# Shaping a minibinder against catechol 2,3-dioxygenase

Our target is catechol 2,3-dioxygenase from Actinomadura madurae, possibly just one domain of it, and our binder is a helical protein of 90 residues.

Target sequence: MLTGVSHMGFTVADVRSAAAFYERLFGAPPDVRRIYDAPYTADQVGYPGARLDIAIFRIPGSDVRLELIQYLEPTGTPVDIETRNPGTAHLCLVTDDLAAEFARLASLGARPRSAAPVLITSGPNRGRHVAYFRDPQGLTIEIVEARHEERQ

Starting binder: GLSPEERQAENQRFFAQNIRQAIREAERHLEAAARSGDEDEFEDVELTINSLLKLVKALSAGKLLTPADTSAFQRQLRRLRRQNERLRAR

Predicted structure:
Amino acid sequence: MLTGVSHMGFTVADVRSAAAFYERLFGAPPDVRRIYDAPYTADQVGYPGARLDIAIFRIPGSDVRLELIQYLEPTGTPVDIETRNPGTAHLCLVTDDLAAEFARLASLGARPRSAAPVLITSGPNRGRHVAYFRDPQGLTIEIVEARHEERQ
Amino acid sequence: GLSPEERQAENQRFFAQNIRQAIREAERHLEAAARSGDEDEFEDVELTINSLLKLVKALSAGKLLTPADTSAFQRQLRRLRRQNERLRAR
């Protein structure tokens, strides 16, 4: 029986650069920062001789972790990770101050997909703001305004 | 690459252009709200304007807007907010 979510994983071209960004974004260093190259690692990912350079972060306000993996062996080929392409993923993070977080992400080097936060104008999320960003690695981060208690 | 000063100026141009675009979109939305008379549309315009005011303040604090652009955008947005209030009250 599945009992929970452990982590979200992304393969990145440069884990050192990616980890530096997420350390600033989350305000804490990674819990794990090491190379994994044991025989079980190769069996786990299905690549003989695998060498993985890994950073793992706690996500603020959650038990779920963010795992960033650079394949040192075998090296991968960059793919088109535009959000319209099937198989791509994004991480949605909740914030209590969307305008401040929008500006903070921008100052850290992420680039918004929209000119400003986007207001949701219909459906159950009406009145909340959202925004998509590309981090410096090209990964998509979404931020969404927290539901306010007074809206319950 | 770019020097720190050049990067700051590029960021300031980028975000100023974004805010101008967002203001134009809010102006168009207000025009549409005025034609329909739909209370929900006026509310959406109000929420958008208030969010942009918070964004301009946050970008200014991060030096992603010049002081001159900050003042100009705040004045434009406050004017637009008053216009929305007037049209909504009709």

The site takes in a target helix bearing F102, A103, A106 and S107, a loop running through R111, P112, A115 and A116, and a strand-and-loop region with L119, T121, R126 and H129. The binder's first helix lies mainly along the loop, while its second reaches from the target's R126 to the target helix.

All the structures and binding effects we discuss are computed, not measured. Each round edits the running best, initially the starting binder, and edits carry forward only when the variant ranks better.

## 1. N18→K

We begin in binder helix 1, where N18 rests against the target's A115. With N18→K, predicted binding is sharply reduced. Lysine still meets A115, but binder D40 loses its packing against target R126. Perhaps the longer, charged side chain shifts how the binder sits.

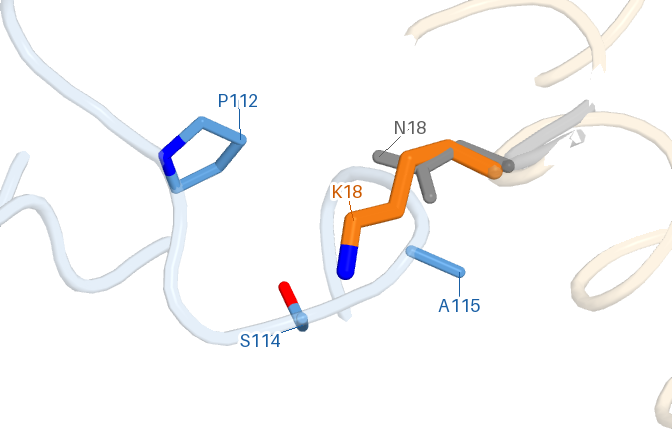
N18→K near target P112, S114 and A115, with the old side chain gray, the new one orange and target residues blue. Throughout, dashed lines are the polar contacts of just the one model drawn; the description keeps to bonds found in a majority of the models.

## 2. S71→A

S71→A removes a hydroxyl from binder helix 3, at a position with no lasting target contact. The variant ranks about the same. Alanine makes no steady contact either, which is probably why the swap matters so little.

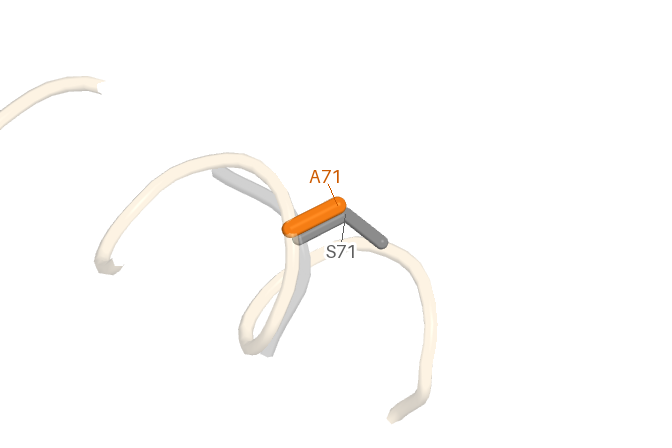
S71→A, with no target residue close enough to be drawn.

## 3. T48→M and L59→M

Now we put two methionines into binder helix 2. T48→M replaces a residue that only grazes target L119, and L59→M replaces one that leans on target A103.

The pair is predicted to stabilize the complex and gives us a new running best. M48 packs against L119, while M59 settles on target F102. Methionine is long, flexible and nonpolar, so it plausibly reaches these hydrophobic partners more easily, though we cannot divide the credit between the edits.

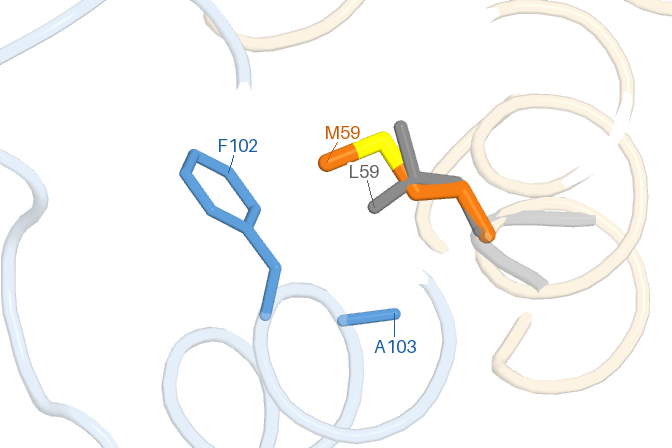
L59→M beside target F102 and A103.

## 4. F15→V and L64→R

In binder helix 1, F15 lies against target A106 and P112, and in a binder loop, L64 touches target S107. We try F15→V with L64→R.

The modelled interaction gets much weaker. Valine has no steady contact, and arginine merely brushes A106 and S107. Valine is probably too short to stand in for the ring, and a charged group may be a poor substitute for leucine. Either edit could be responsible.

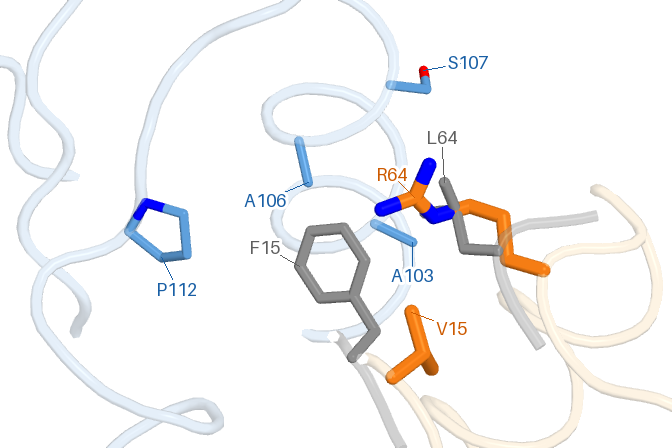
L64→R and F15→V with target A103, A106, S107 and P112.

## 5. R90→Q

R90→Q takes a positive charge off the binder's C-terminal residue, which has no regular partner on the target. Predicted binding is essentially unchanged. Glutamine finds no partner either, suggesting that this charge contributes little to the interface.

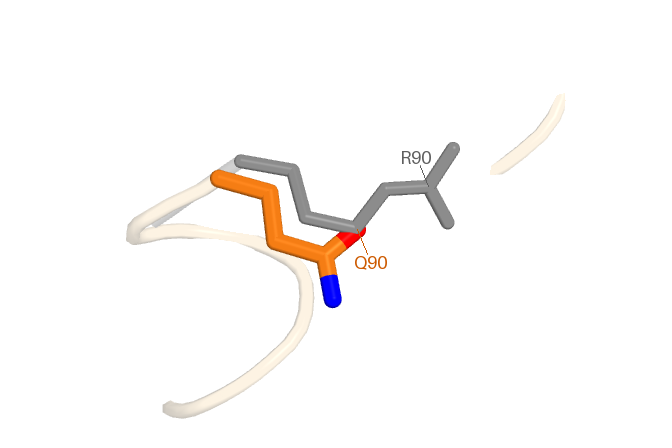
R90→Q, with no target residue near enough to appear.

## 6. F15→L and L64→E

F15→L replaces the binder ring that covers target A106 and P112, while L64→E puts an acid where leucine meets target S107.

This variant ranks far worse. L15 keeps no steady contact and E64 hardly reaches S107, although binder M59 picks up target A103. As in round 4, we have both removed a ring and introduced a charge. Lost packing is a likely explanation, but the two positions remain entangled.

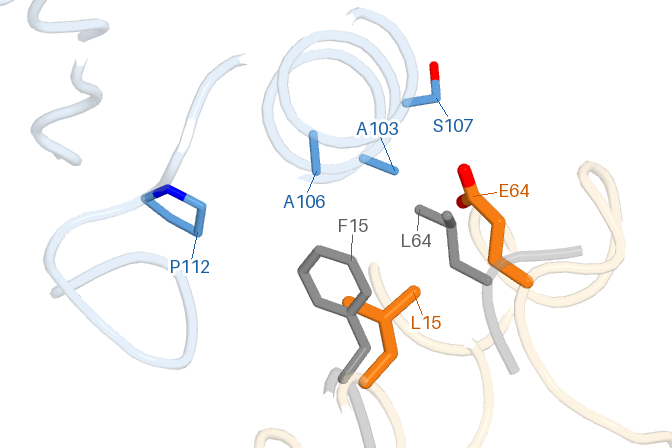
L64→E and F15→L with target A103, A106, S107 and P112.

## 7. M48→K

Binder M48 sits against target L119, and M48→K gives it a charged tip. The modelled interaction stays about as strong, so methionine remains. Lysine also packs on L119, presumably through the hydrocarbon part of its side chain. Reach may matter more here than the chemistry of the tip.

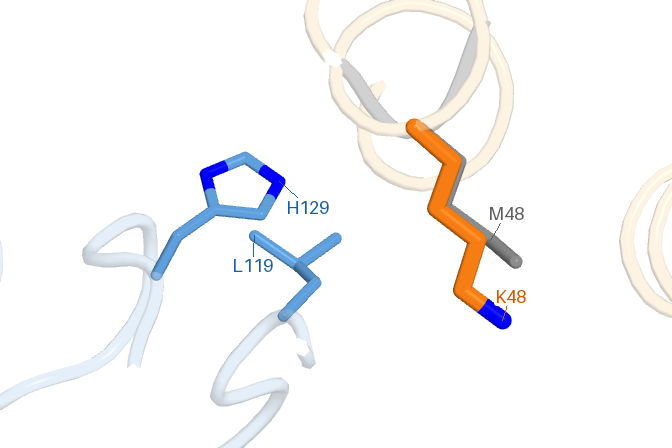
M48→K next to target L119 and H129.

## 8. N18→W and Q21→W

N18 and Q21, a turn apart on binder helix 1, both contact target A115. N18→W and Q21→W replace them with the largest side chain available.

Predicted binding is greatly reduced. The binder cannot be placed reliably, so we have no new contacts to interpret. One possibility is that the helix runs too close to the target loop to accommodate two indole rings.

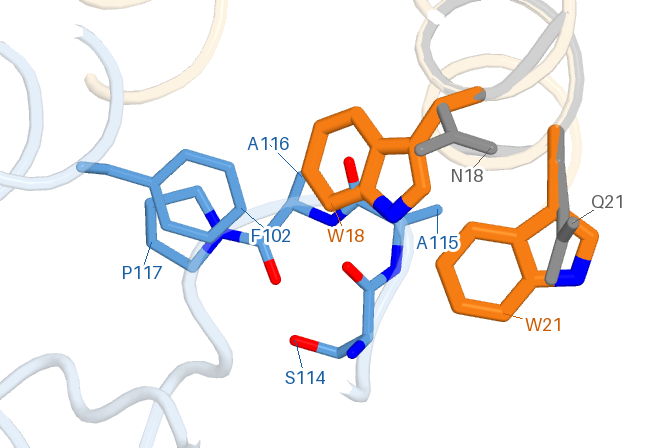
N18→W and Q21→W laid onto the earlier design's pose, near target S114, A115, A116 and P117.

## 9. K54→F and L55→F

On binder helix 2, K54 skims target A99, while L55 nestles against target F102 and A116. K54→F and L55→F make both aromatic.

Together they are predicted to destabilize the complex severely. No trustworthy binding arrangement emerges, so contacts cannot tell us why. Crowding is a reasonable guess, since a hydrophobic surface need not have room for rigid rings.

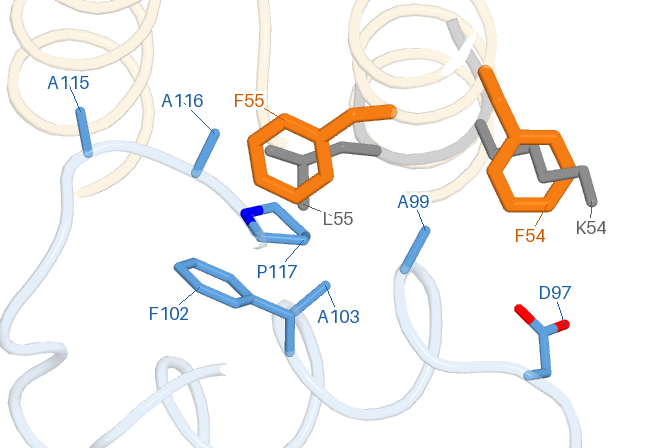
L55→F and K54→F with target A99, F102, A116 and P117.

## 10. F15→Y and G62→V

F15→Y adds a hydroxyl to the binder ring lying on target A106 and P112. G62→V adds a side chain late in helix 2, where glycine makes no consistent contact.

Predicted binding is improved, and both edits join the running best. Tyrosine keeps the ring's contacts and forms a hydrogen bond to target R111, while valine packs against target A103 and S107. Either addition could explain the gain, as each extends the interface while preserving existing packing.

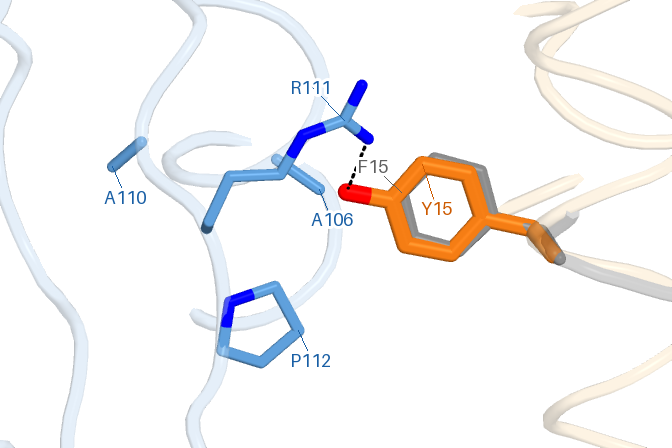
F15→Y among target A106, A110, R111 and P112.

## 11. Y15→H and D40→Y

Y15→H shrinks the binder ring that engages target A106, P112 and R111. Alongside it, D40→Y alters a helix 2 residue joined to target R126 by a backbone hydrogen bond.

The design ranks worse. Y40 keeps that bond and packs against R126, but H15 retains only a glancing contact with A106, and binder V62 loses target A103. The contacts point toward the smaller, more polar histidine as the cause, without isolating it.

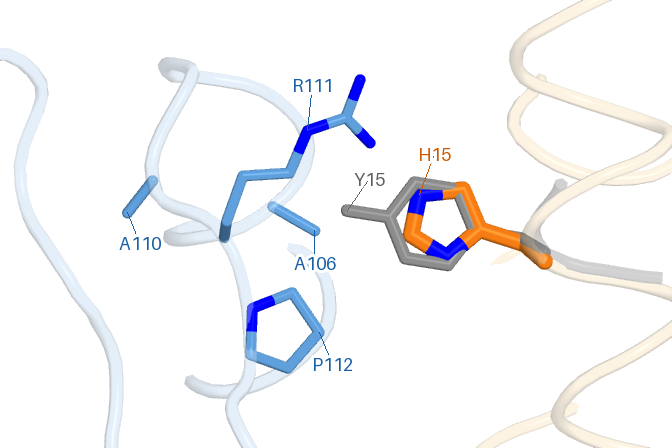
Y15→H among target A106, A110, R111 and P112.

## 12. L52→P

L52, in the middle of binder helix 2, makes only marginal contact with target A116. After L52→P, the modelled interaction gets far weaker. Proline has no steady target contact, and binder L55 loses a contact it has with target P117 in the running best. Lacking a backbone amide hydrogen, proline probably distorts the helix that presents so much of the interface.

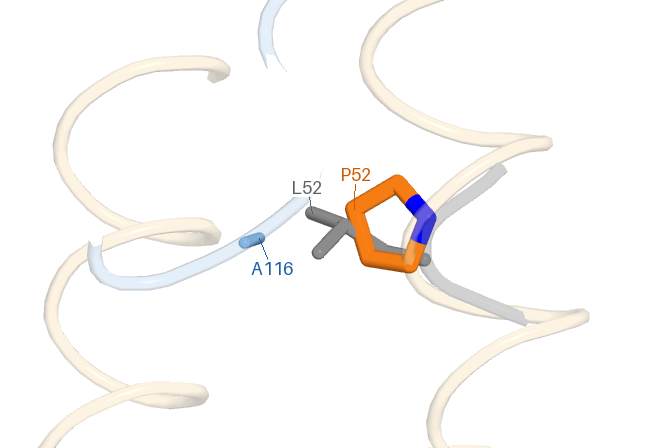
L52→P opposite target A116.

## 13. L52→W and L55→I

L52→W enlarges that same binder residue at the edge of target A116. L55→I moves the branch point of a side chain touching target F102, A116 and P117.

We see a large reduction in predicted binding. W52 now packs on A116, I55 trades A116 for target A99, and binder M59 loses F102. The bulky ring may displace its neighbors, or isoleucine may fit less well. A new contact alone does not guarantee a better fit.

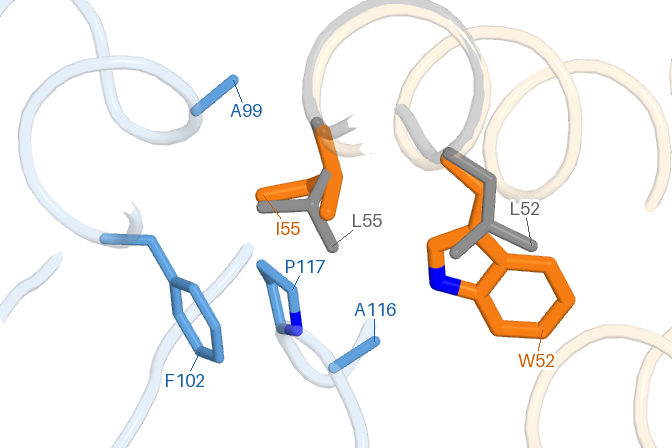
L55→I and L52→W with target A99, F102, A116 and P117.

## 14. F14→Y and D40→E

In the running best, F14 of helix 1 lies against target R111, and D40 has its backbone hydrogen bond to target R126. F14→Y adds a hydroxyl, and D40→E lengthens the acid.

The ranking hardly moves, and neither edit is kept. Y14 still packs on R111, while E40 only grazes R126. The retained ring may be enough at position 14, and the backbone bond may be dispensable, though opposing effects could cancel.

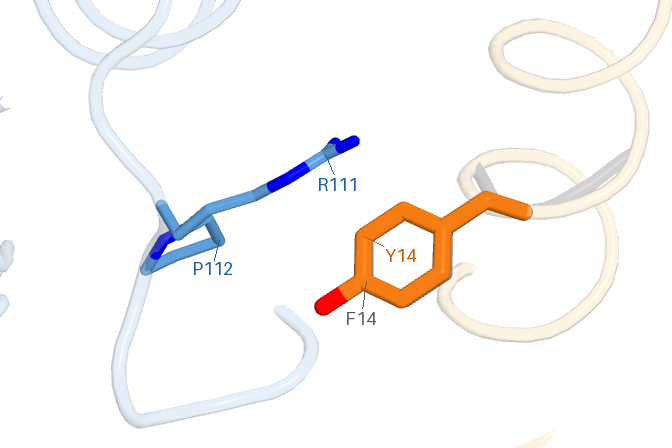
F14→Y beside target R111 and P112.

## 15. M59→L

Binder M59 now touches both F102 and A103 on the target, and M59→L restores the starting residue. Predicted binding is about unchanged, so we keep methionine.

Leucine contacts only A103. Elsewhere, binder F14 gains target P112 and binder L55 loses target P117. Either nonpolar residue seems adequate in this setting, which cautions us against crediting round 3 to M59 alone.

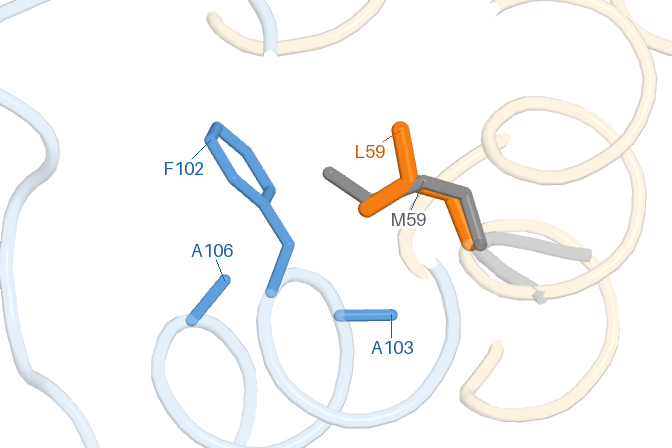
M59→L facing target F102, A103 and A106.

## 16. A22→L

A22 on binder helix 1 lightly touches target A115 and A116, and A22→L makes it bulkier. The edit is predicted to destabilize the complex greatly.

Leucine does pack against both alanines, and binder L64 gains target A103. But binder Q21 loses A115, D40 loses its backbone bond to target R126, and D44 loses target L119. Such scattered losses suggest that leucine acts as a wedge, tilting the binder.

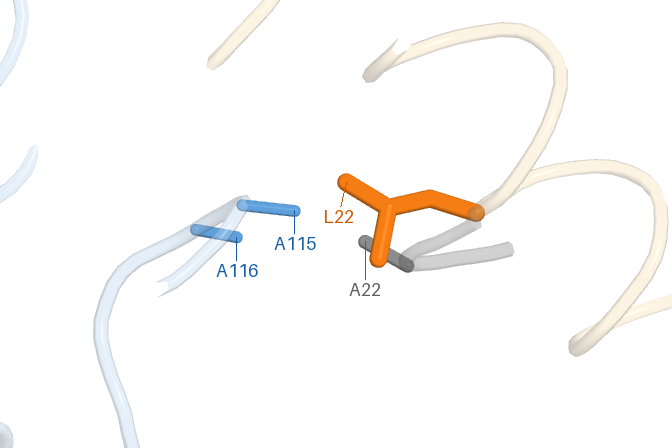
A22→L against target A115 and A116.

## 17. S51→M

S51 is a small polar residue on binder helix 2 that contacts target H129. With S51→M, the modelled interaction gets stronger, and this becomes the running best.

Methionine keeps H129 and also reaches target L98, A99 and P117, although binder L55 gives up P117. Here we can credit a single edit. A flexible nonpolar chain appears to fill a largely hydrophobic recess that serine leaves open.

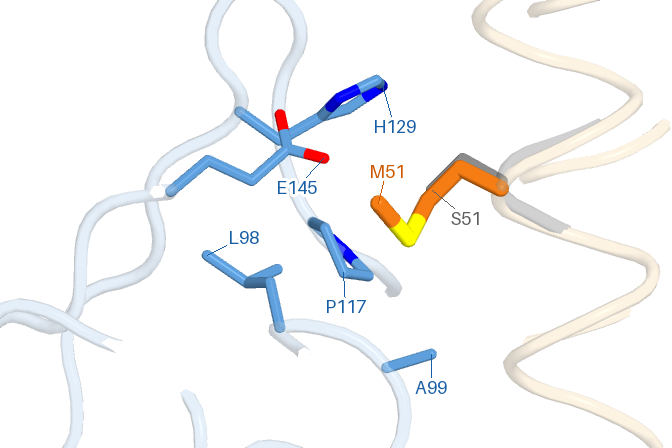
S51→M among target L98, A99, P117, H129 and E145.

## 18. F14→I and M51→Y

F14→I removes the binder ring resting on target R111. M51→Y introduces a ring where methionine meets target L98, A99, P117 and H129.

The result ranks far worse, despite several added contacts. Y51 keeps methionine's partners and hydrogen-bonds to target E145. Binder K54 gains a salt bridge to target D97 and packing on A99, and L55 regains P117. I14, however, has no steady contact. That loss, or the cost of fitting tyrosine into the recess, may outweigh the gains, but the contacts do not settle it.

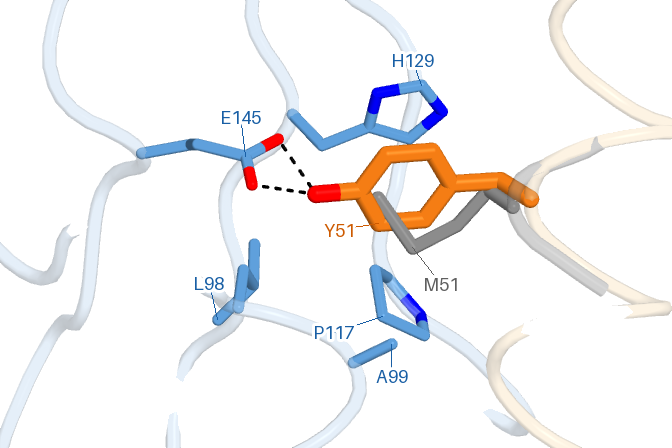
M51→Y among target L98, A99, P117, H129 and E145.

## What this target wants from a binder

The best design overall comes from round 17. It carries F15→Y, T48→M, S51→M, L59→M and G62→V, and ranks far better than the start, with a confidently predicted interface.

Final binder: GLSPEERQAENQRFYAQNIRQAIREAERHLEAAARSGDEDEFEDVELMINMLLKLVKAMSAVKLLTPADTSAFQRQLRRLRRQNERLRAR

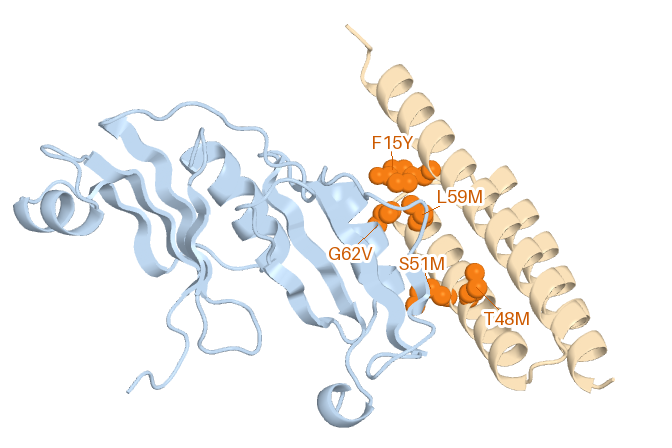
The final complex, with the target pale blue, the binder pale orange and side chains that differ from the start as orange spheres.

Along binder helix 2, the predictions favor adaptable nonpolar packing: methionine at 51 for the recess by target L98 and H129, leucine at 55 against target F102, and methionine or leucine at 59. Target L119 is covered by binder L47 and a long side chain at 48, either methionine or lysine. The favored design also has V62 and L64 against the target helix, and D44 in a salt bridge with target R126, though none of these is tested alone.

On helix 1, the predictions favor aromatic rings at 14 and 15. Binder Y15 packs on target A106 and P112, but its hydrogen bond to R111 is not a steady feature of the final model, so packing looks like the more durable contribution.

They disfavor added bulk facing target A115, at binder 18 and 22 and possibly 21, and proline within helix 2. Paired edits also caution against smaller residues at 15, charge at 64, and large rings at 51, 52, 54 or 55. The favored binder stays compact where it meets target A115 and extends flexible hydrophobic side chains where the target leaves room.